# Designing a minibinder against a DUF6319 family protein

A lone tryptophan sits on a strand of this target, a DUF6319 family protein from Pseudonocardia, in a site where strands meet a helical surface. The starting minibinder has 73 residues and lays its fourth strand along the target's strand edge through backbone hydrogen bonds, while its second and third strands cover the helical surface.

Target sequence: MERSARKPRARRRAEHPGPLTVNLTSTVEGEWTVEVLAGTRKIVTPTPVPATDVAAVSRSLPPAVAEAMMSALAEARRQQEERVTHLRAELDAAQRTLEQFRVD

Starting binder: NPSRLRLEVDVEVEERVEIIDGVRARIVVIRVRKRIELDDRVLIFDVELTPIFPDDGLITLQIRFDPEVEELN

Predicted structure:
């Protein structure tokens, strides 16, 4: 195991914090969860976060990153809208079947 | 005179399709490097954003931050 990178990225090896990873995952309910890792170490366990908070954070990031985050948010919303549409169609079909089963 | 400030932003975008746990997914990788020069100091911030759009399943958005500090001249 190397004690340091061949090219130092920071002045002091032991003081460099390492990469920080933020994982945002959509949920079937249309919200998000966040997980944060420092290197490979989980420092924030998966925690619910409203989609509106994810959007608010995107406004503080460079434009290319913000656009990609907003695109992911929009796609998650579209998937939820498709789910709602599908469930409504199923409900409507079930109601028509019940109406046929009911005697006038 | 004000302090000398220079800001450079460099963006790379890569798209690929992978199979993850048996599900086909479209993966977009966006790498942003922000270089800030203030007088004789240089700060580099690398951000990597990776949205993953599986054909079936939940959308994942990974954001990786890797701060670097370069030596002053």
């Amino acid at each position: 195991m190397e004690r340091s990178a061949r090219k130092p990225r920071a002045r002091r090896r032991a003081e460099h914090p390492g990469p920080l990873t933020v994982n945002l995952t959509s949920t079937v309910e249309g919200e998000w969860t966040v997980e944060v890792l420092a290197g490979t170490r989980k420092i924030v366990t998966p925690t619910p976060v409203p989609a509106t908070d994810v959007a608010a954070v995107s406004r503080s990031l460079p434009p290319a990153v913000a656009e990609a985050m907003m695109s992911a948010l929009a796609e998650a919303r579209r998937q939820q809208e498709e789910r709602v549409t599908h469930l409504r169609a199923e409900l409507d079909a079930a109601q028509r079947t019940l109406e046929q089963f009911r005697v006038d | 005179n004000p302090s000398r400030l220079r800001l450079e932003v460099d963006v790379e975008v890569e798209e690929r399709v992978e199979i993850i746990d048996g599900v086909r997914a479209r993966i977009v990788v966006i790498r942003v490097r922000k270089r800030i020069e203030l007088d004789d100091r240089v700060l580099i911030f690398d951000v990597e954003l990776t949205p993953i759009f599986p054909d079936d399943g939940l959308i994942t958005l990974q954001i990786r931050f890797d701060p670097e500090v370069e030596e002053l001249n």

All structures and effects on binding described here come from computation, and none has been measured. Each trial mutates the best design so far and is compared with it.

## L49F and L61D

What do L49F and L61D do together? The variant ranks lower, and its placement on the target is uncertain. The binder's Leu49, on the third strand, lay against target Val65, Ala68 and Met69, and its Leu61, on the fourth, against target Leu24 and Trp32. Burying a charged aspartate there is probably costly, though the bulkier phenylalanine may share the blame.

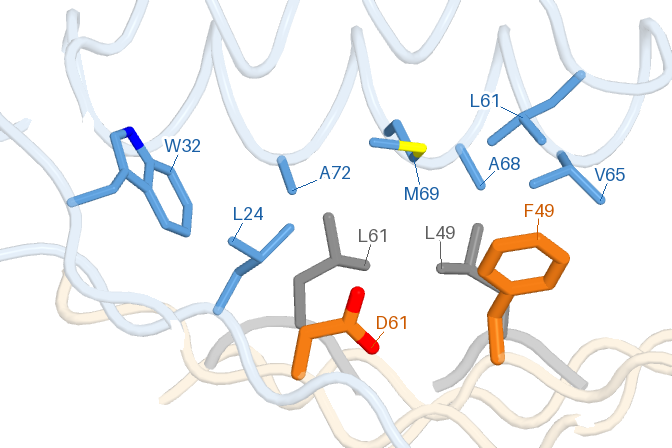
L61D and L49F laid onto the earlier pose near target Leu24, Trp32, Val65 and Met69, with old side chains gray, new ones orange and target residues blue. These views use one predicted model apiece and draw its polar contacts as dashes; the text goes by what most predictions agree on, which may be fewer bonds.

## L58T and E71R

How do L58T and E71R fare on the fourth strand? The pair ranks higher and is carried forward. Leu58 rested against target Ser26, Thr27 and Val28, whereas threonine only grazes Ser26 and Val28. Neither residue at binder position 71 holds a lasting contact. The pose shifts, but the contacts do not explain the gain.

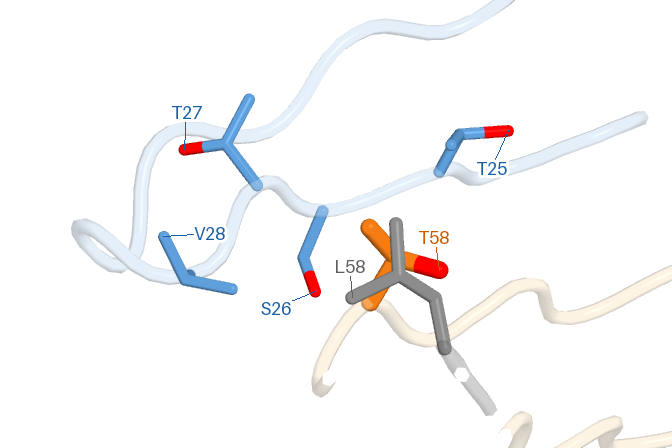
L58T beside target Ser26, Thr27 and Val28.

## F53W and D56L

Does the binder benefit from F53W with D56L? The pair is predicted to be very damaging, and no reliable pose emerges. Phe53, on the third strand, covered target Ala72 and Ala76, while the loop residue Asp56 brushed target Val28 and Gln80. Tryptophan may be too large, or the loop may need its polar aspartate.

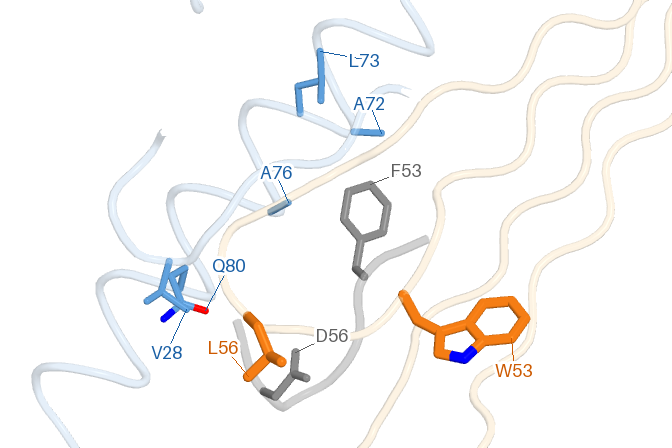
F53W and D56L laid onto the earlier pose near target Val28, Ala72, Ala76 and Gln80.

## I30V and L61I

What follows from I30V and L61I? This design ranks higher, and both mutations stay. Binder residue 30, on the second strand, moves from target Val65 to Ala68. Binder residue 61 keeps its backbone bond to target Leu24, while its side chain trades Leu24 and Met69 for Trp32, Ala72 and Leu73. In the shifted pose, binder Arg26 forms a salt bridge with target Glu75. Isoleucine favors strands and may fit this hydrophobic patch better, but neither mutation is isolated.

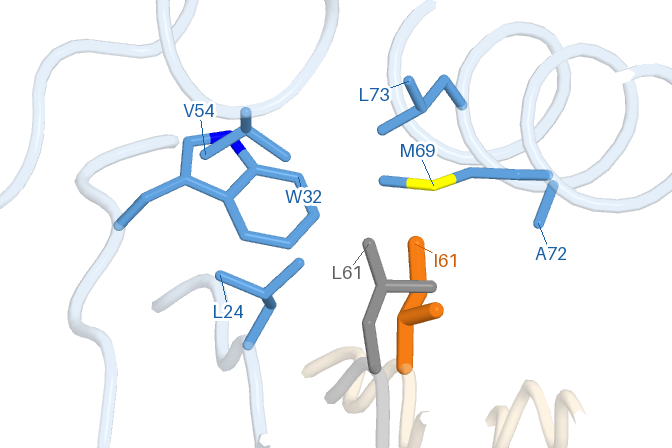
L61I among target Leu24, Trp32, Met69, Ala72 and Leu73.

## D56F and F65M

Where do D56F and F65M leave the design? It ranks lower. Phenylalanine at loop position 56 finds no lasting partner. Binder Met65 keeps the fourth strand's backbone bond to target Leu20 but lacks the old ring's contacts with target Leu20 and Leu61, and the salt bridge also disappears. Losing the ring is a plausible cause.

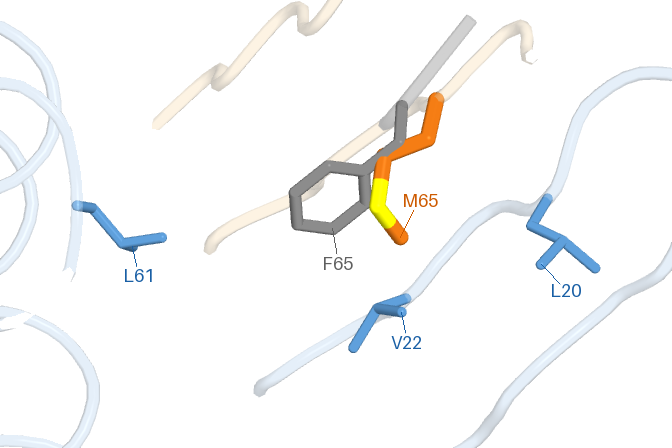
F65M near target Leu20, Val22 and Leu61.

## E68F

What about E68F alone? It is predicted to be advantageous and joins the best design so far. Glu68, far along the binder's fourth strand, had no consistent partner, while phenylalanine lightly touches His16 in a target loop. A nonpolar side chain may suit this edge, although so faint a contact is only a partial explanation.

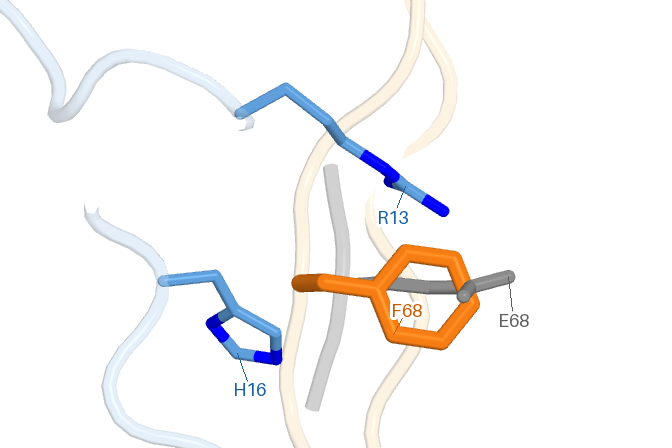
E68F near target Arg13 and His16.

## K34I and V69I

How does K34I combine with V69I? The result ranks far lower. On the second strand, Ile34 reaches target Pro62, which the lysine did not, while binder residue 69 still has no settled contact. Binder Val11 loses target Ala64, and binder Ile63 loses target Leu61. The added contact may come at the expense of existing ones.

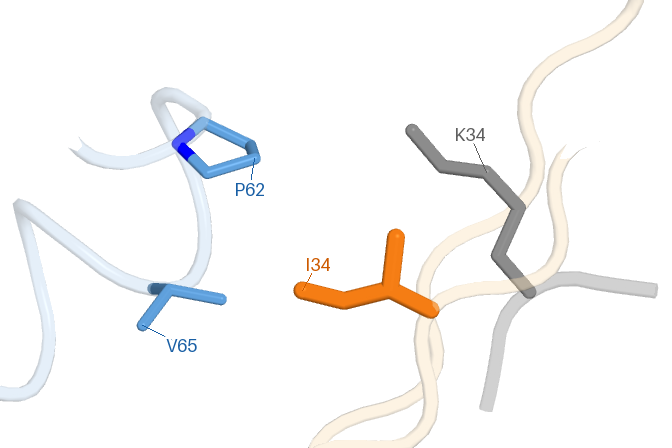
K34I beside target Pro62 and Val65.

## I63L and P67L

What happens with I63L and P67L on the fourth strand? They rank higher and are both kept. Leu63, like the isoleucine, bonds to the backbone of target Val22 and meets target Leu61. Leu67 skims target His16 and Pro17, where proline skimmed only His16. The contacts change little, but replacing proline restores a backbone NH, which might steady the strand.

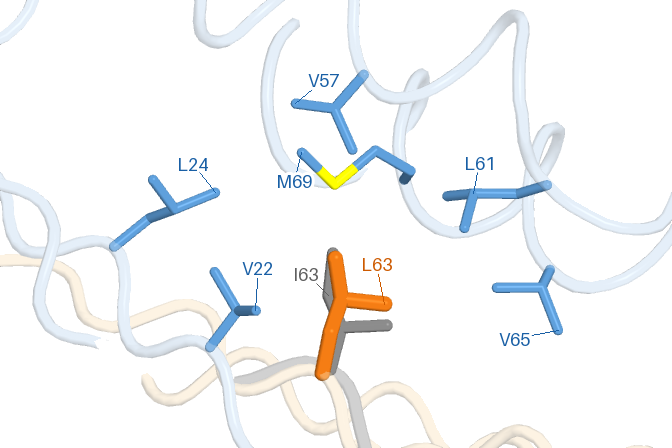
I63L among target Val22, Leu24, Val57 and Leu61.

## I61V

What does I61V do by itself? It is predicted to be very damaging. The binder's valine retains the backbone bond to target Leu24 and the contacts with Trp32 and Met69, but no longer reaches Ala72 or Leu73. Both side chains branch the same way, so the missing carbon probably leaves this hydrophobic patch underfilled.

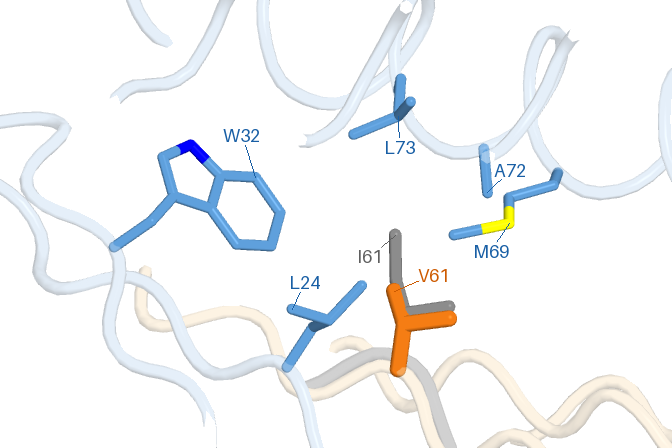
I61V among target Leu24, Trp32, Met69, Ala72 and Leu73.

## V11E and R41F

How does the design respond to V11E and R41F? It ranks far lower. Val11, on the first strand, sat against target Ala64, whereas glutamate only brushes Pro62. Binder position 41 stays out of regular contact. The pose shifts, and binder Val30, Val32 and Val47 lose helix and loop contacts, suggesting that a charge disturbs this nonpolar face.

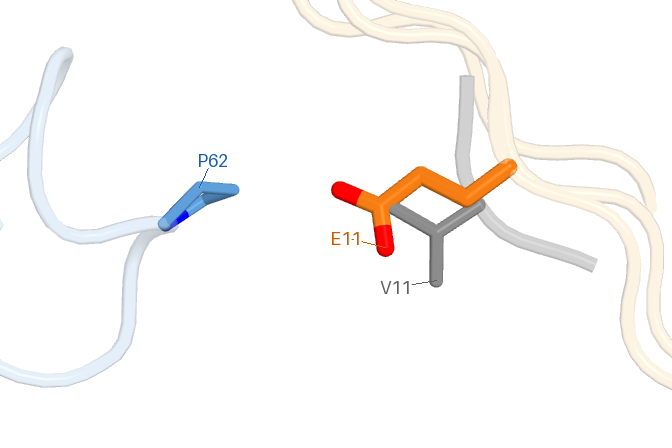
V11E near target Pro62, with the old binder laid onto the new pose.

## V47I and V69I

Do V47I and V69I make a difference? They are predicted to be tolerated, with no clear gain, and are not kept. On the third strand, Ile47 covers target Pro62 and Val65 just as valine did. Ile69 settles against target Ala14, where valine grazed Arg12. This points toward K34I as the earlier trouble, though the surrounding design has since changed.

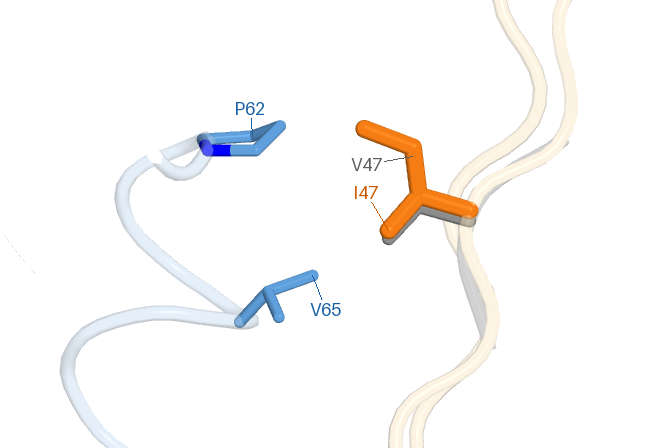
V47I against target Pro62 and Val65.

## P51V and I59L

What comes of P51V with I59L? The variant ranks about level, so the best design so far stands. Binder residue 51, on the third strand, meets target Ala72 either way. Leu59 retains the fourth strand's pairing with target Ser26, adds a hydrogen bond to it, and exchanges Ala76 and Gln79 for Trp32. Gains and losses seem to balance.

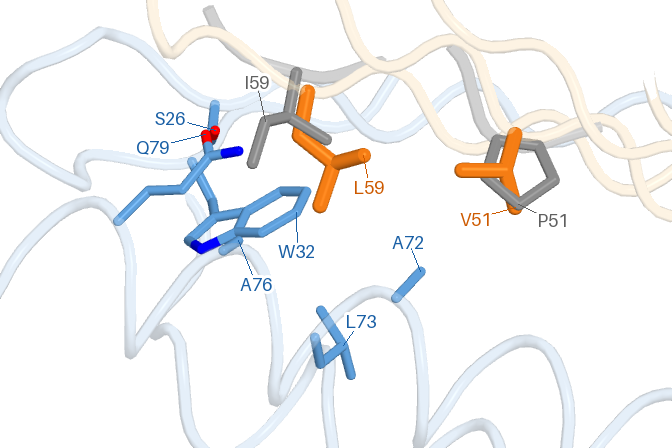
I59L and P51V near target Ser26, Trp32, Ala72, Ala76 and Gln79.

## V11E and L63F

How does V11E fare alongside L63F? This pair is predicted to be very damaging. Binder Phe63 adds side-chain contacts with target Val22 and Leu24, but Glu11 only skims target Ala64. Binder Val30, Val32 and Val47 lose the same contacts as in the earlier V11E trial. That casts suspicion on the glutamate without clearing the phenylalanine.

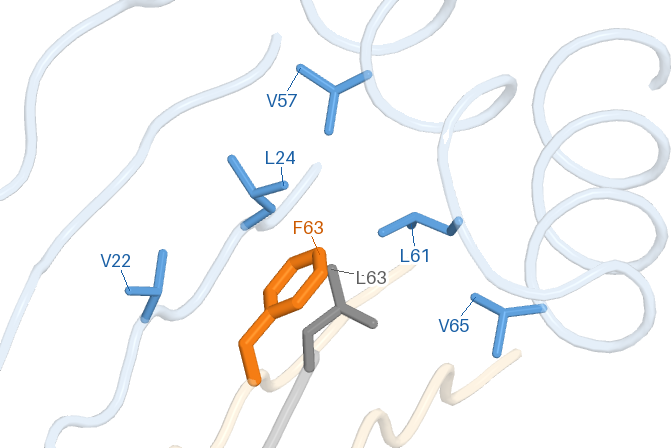
L63F among target Val22, Leu24, Val57 and Leu61.

## F68M and R71W

What is the effect of F68M and R71W? They are predicted to be tolerated, without improvement, and are left behind. Binder Phe68 leaned on target His16, while methionine lightly touches Arg13 and His16. Trp71 grazes target Arg11 instead of Arg9 and Arg12. Position 68 apparently does not require a ring.

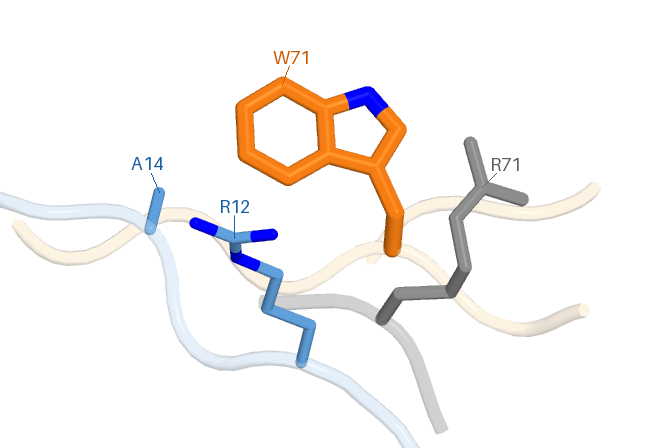
R71W near target Arg12 and Ala14, with the old binder laid onto the new pose.

## F53Y and R64P

How do F53Y and R64P compare? The design ranks lower. Binder Tyr53 keeps phenylalanine's contacts with target Ala72 and Glu75. Arg64 lay against target Pro19, while proline only brushes Leu20 and Thr21. The pose shifts, and binder Ile61, Leu63 and Phe65 lose hydrophobic contacts. Proline may distort the pairing strand, though the tyrosine could contribute.

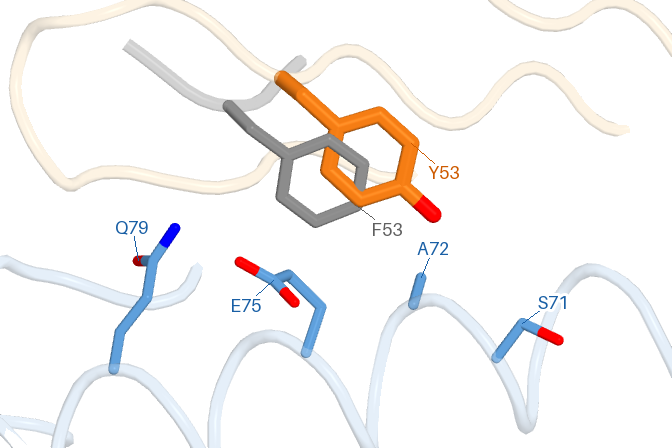
F53Y near target Ala72, Glu75 and Gln79.

## V30A and D66H

What do V30A and D66H bring? The variant ranks far lower. Binder Val30 covered target Val65 and Ala68, but alanine scarcely reaches Ala68. On the fourth strand, His66 meets target Pro19 as aspartate did. A gap against the helix is the likelier cause, although the lost negative charge may matter too.

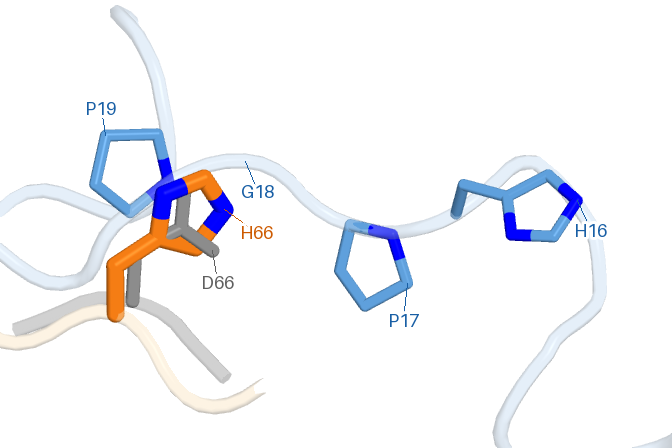
D66H beside target His16, Pro17, Gly18 and Pro19.

## F65Y

What does the added hydroxyl of F65Y do? It is predicted to be damaging. Binder Tyr65 keeps the backbone bond to target Leu20 but loses contact with target Leu61. The methionine variant lost that contact too, suggesting that this spot suits a ring with no polar group.

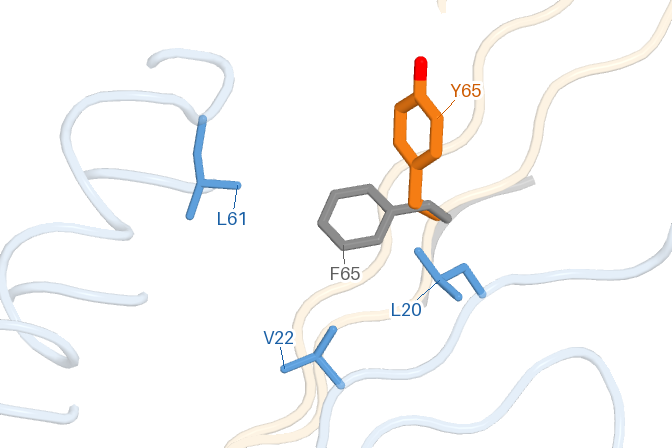
F65Y near target Leu20, Val22 and Leu61.

## What this target wants

The best design overall carries I30V, L58T, L61I, I63L, P67L, E68F and E71R. It ranks far higher than the start, and its interface is predicted with confidence.

Final binder: NPSRLRLEVDVEVEERVEIIDGVRARIVVVRVRKRIELDDRVLIFDVELTPIFPDDGTITIQLRFDLFVERLN

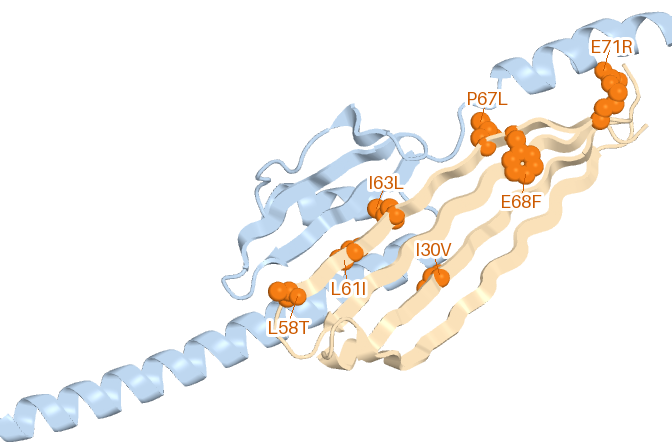
The final complex, with the target pale blue, the binder pale orange and side chains that differ from the start as orange spheres.

The predictions favor an unbroken edge strand, with binder residues 59, 61, 63 and 65 bonded to the backbone of target Ser26, Leu24, Val22 and Leu20. The clearest side-chain preferences are isoleucine at binder position 61, spanning target Trp32, Met69, Ala72 and Leu73, and phenylalanine at 65, against target Leu61. Positions 59 and 63 suit leucine or isoleucine, and 68 does better with a nonpolar residue than with glutamate, near target His16.

Over the target's helical surface, the predictions favor a nonpolar sheet: valines at binder positions 11, 30 and 32, valine or isoleucine at 47, Leu49, proline or valine at 51, and Phe53.

Valine at binder position 61 and tyrosine at 65 are each predicted to hurt on their own. Paired mutations also argue, less firmly, against negative charge at 11 or 61, alanine at 30, isoleucine at 34, larger rings at 53, hydrophobic residues at 56 and proline at 64.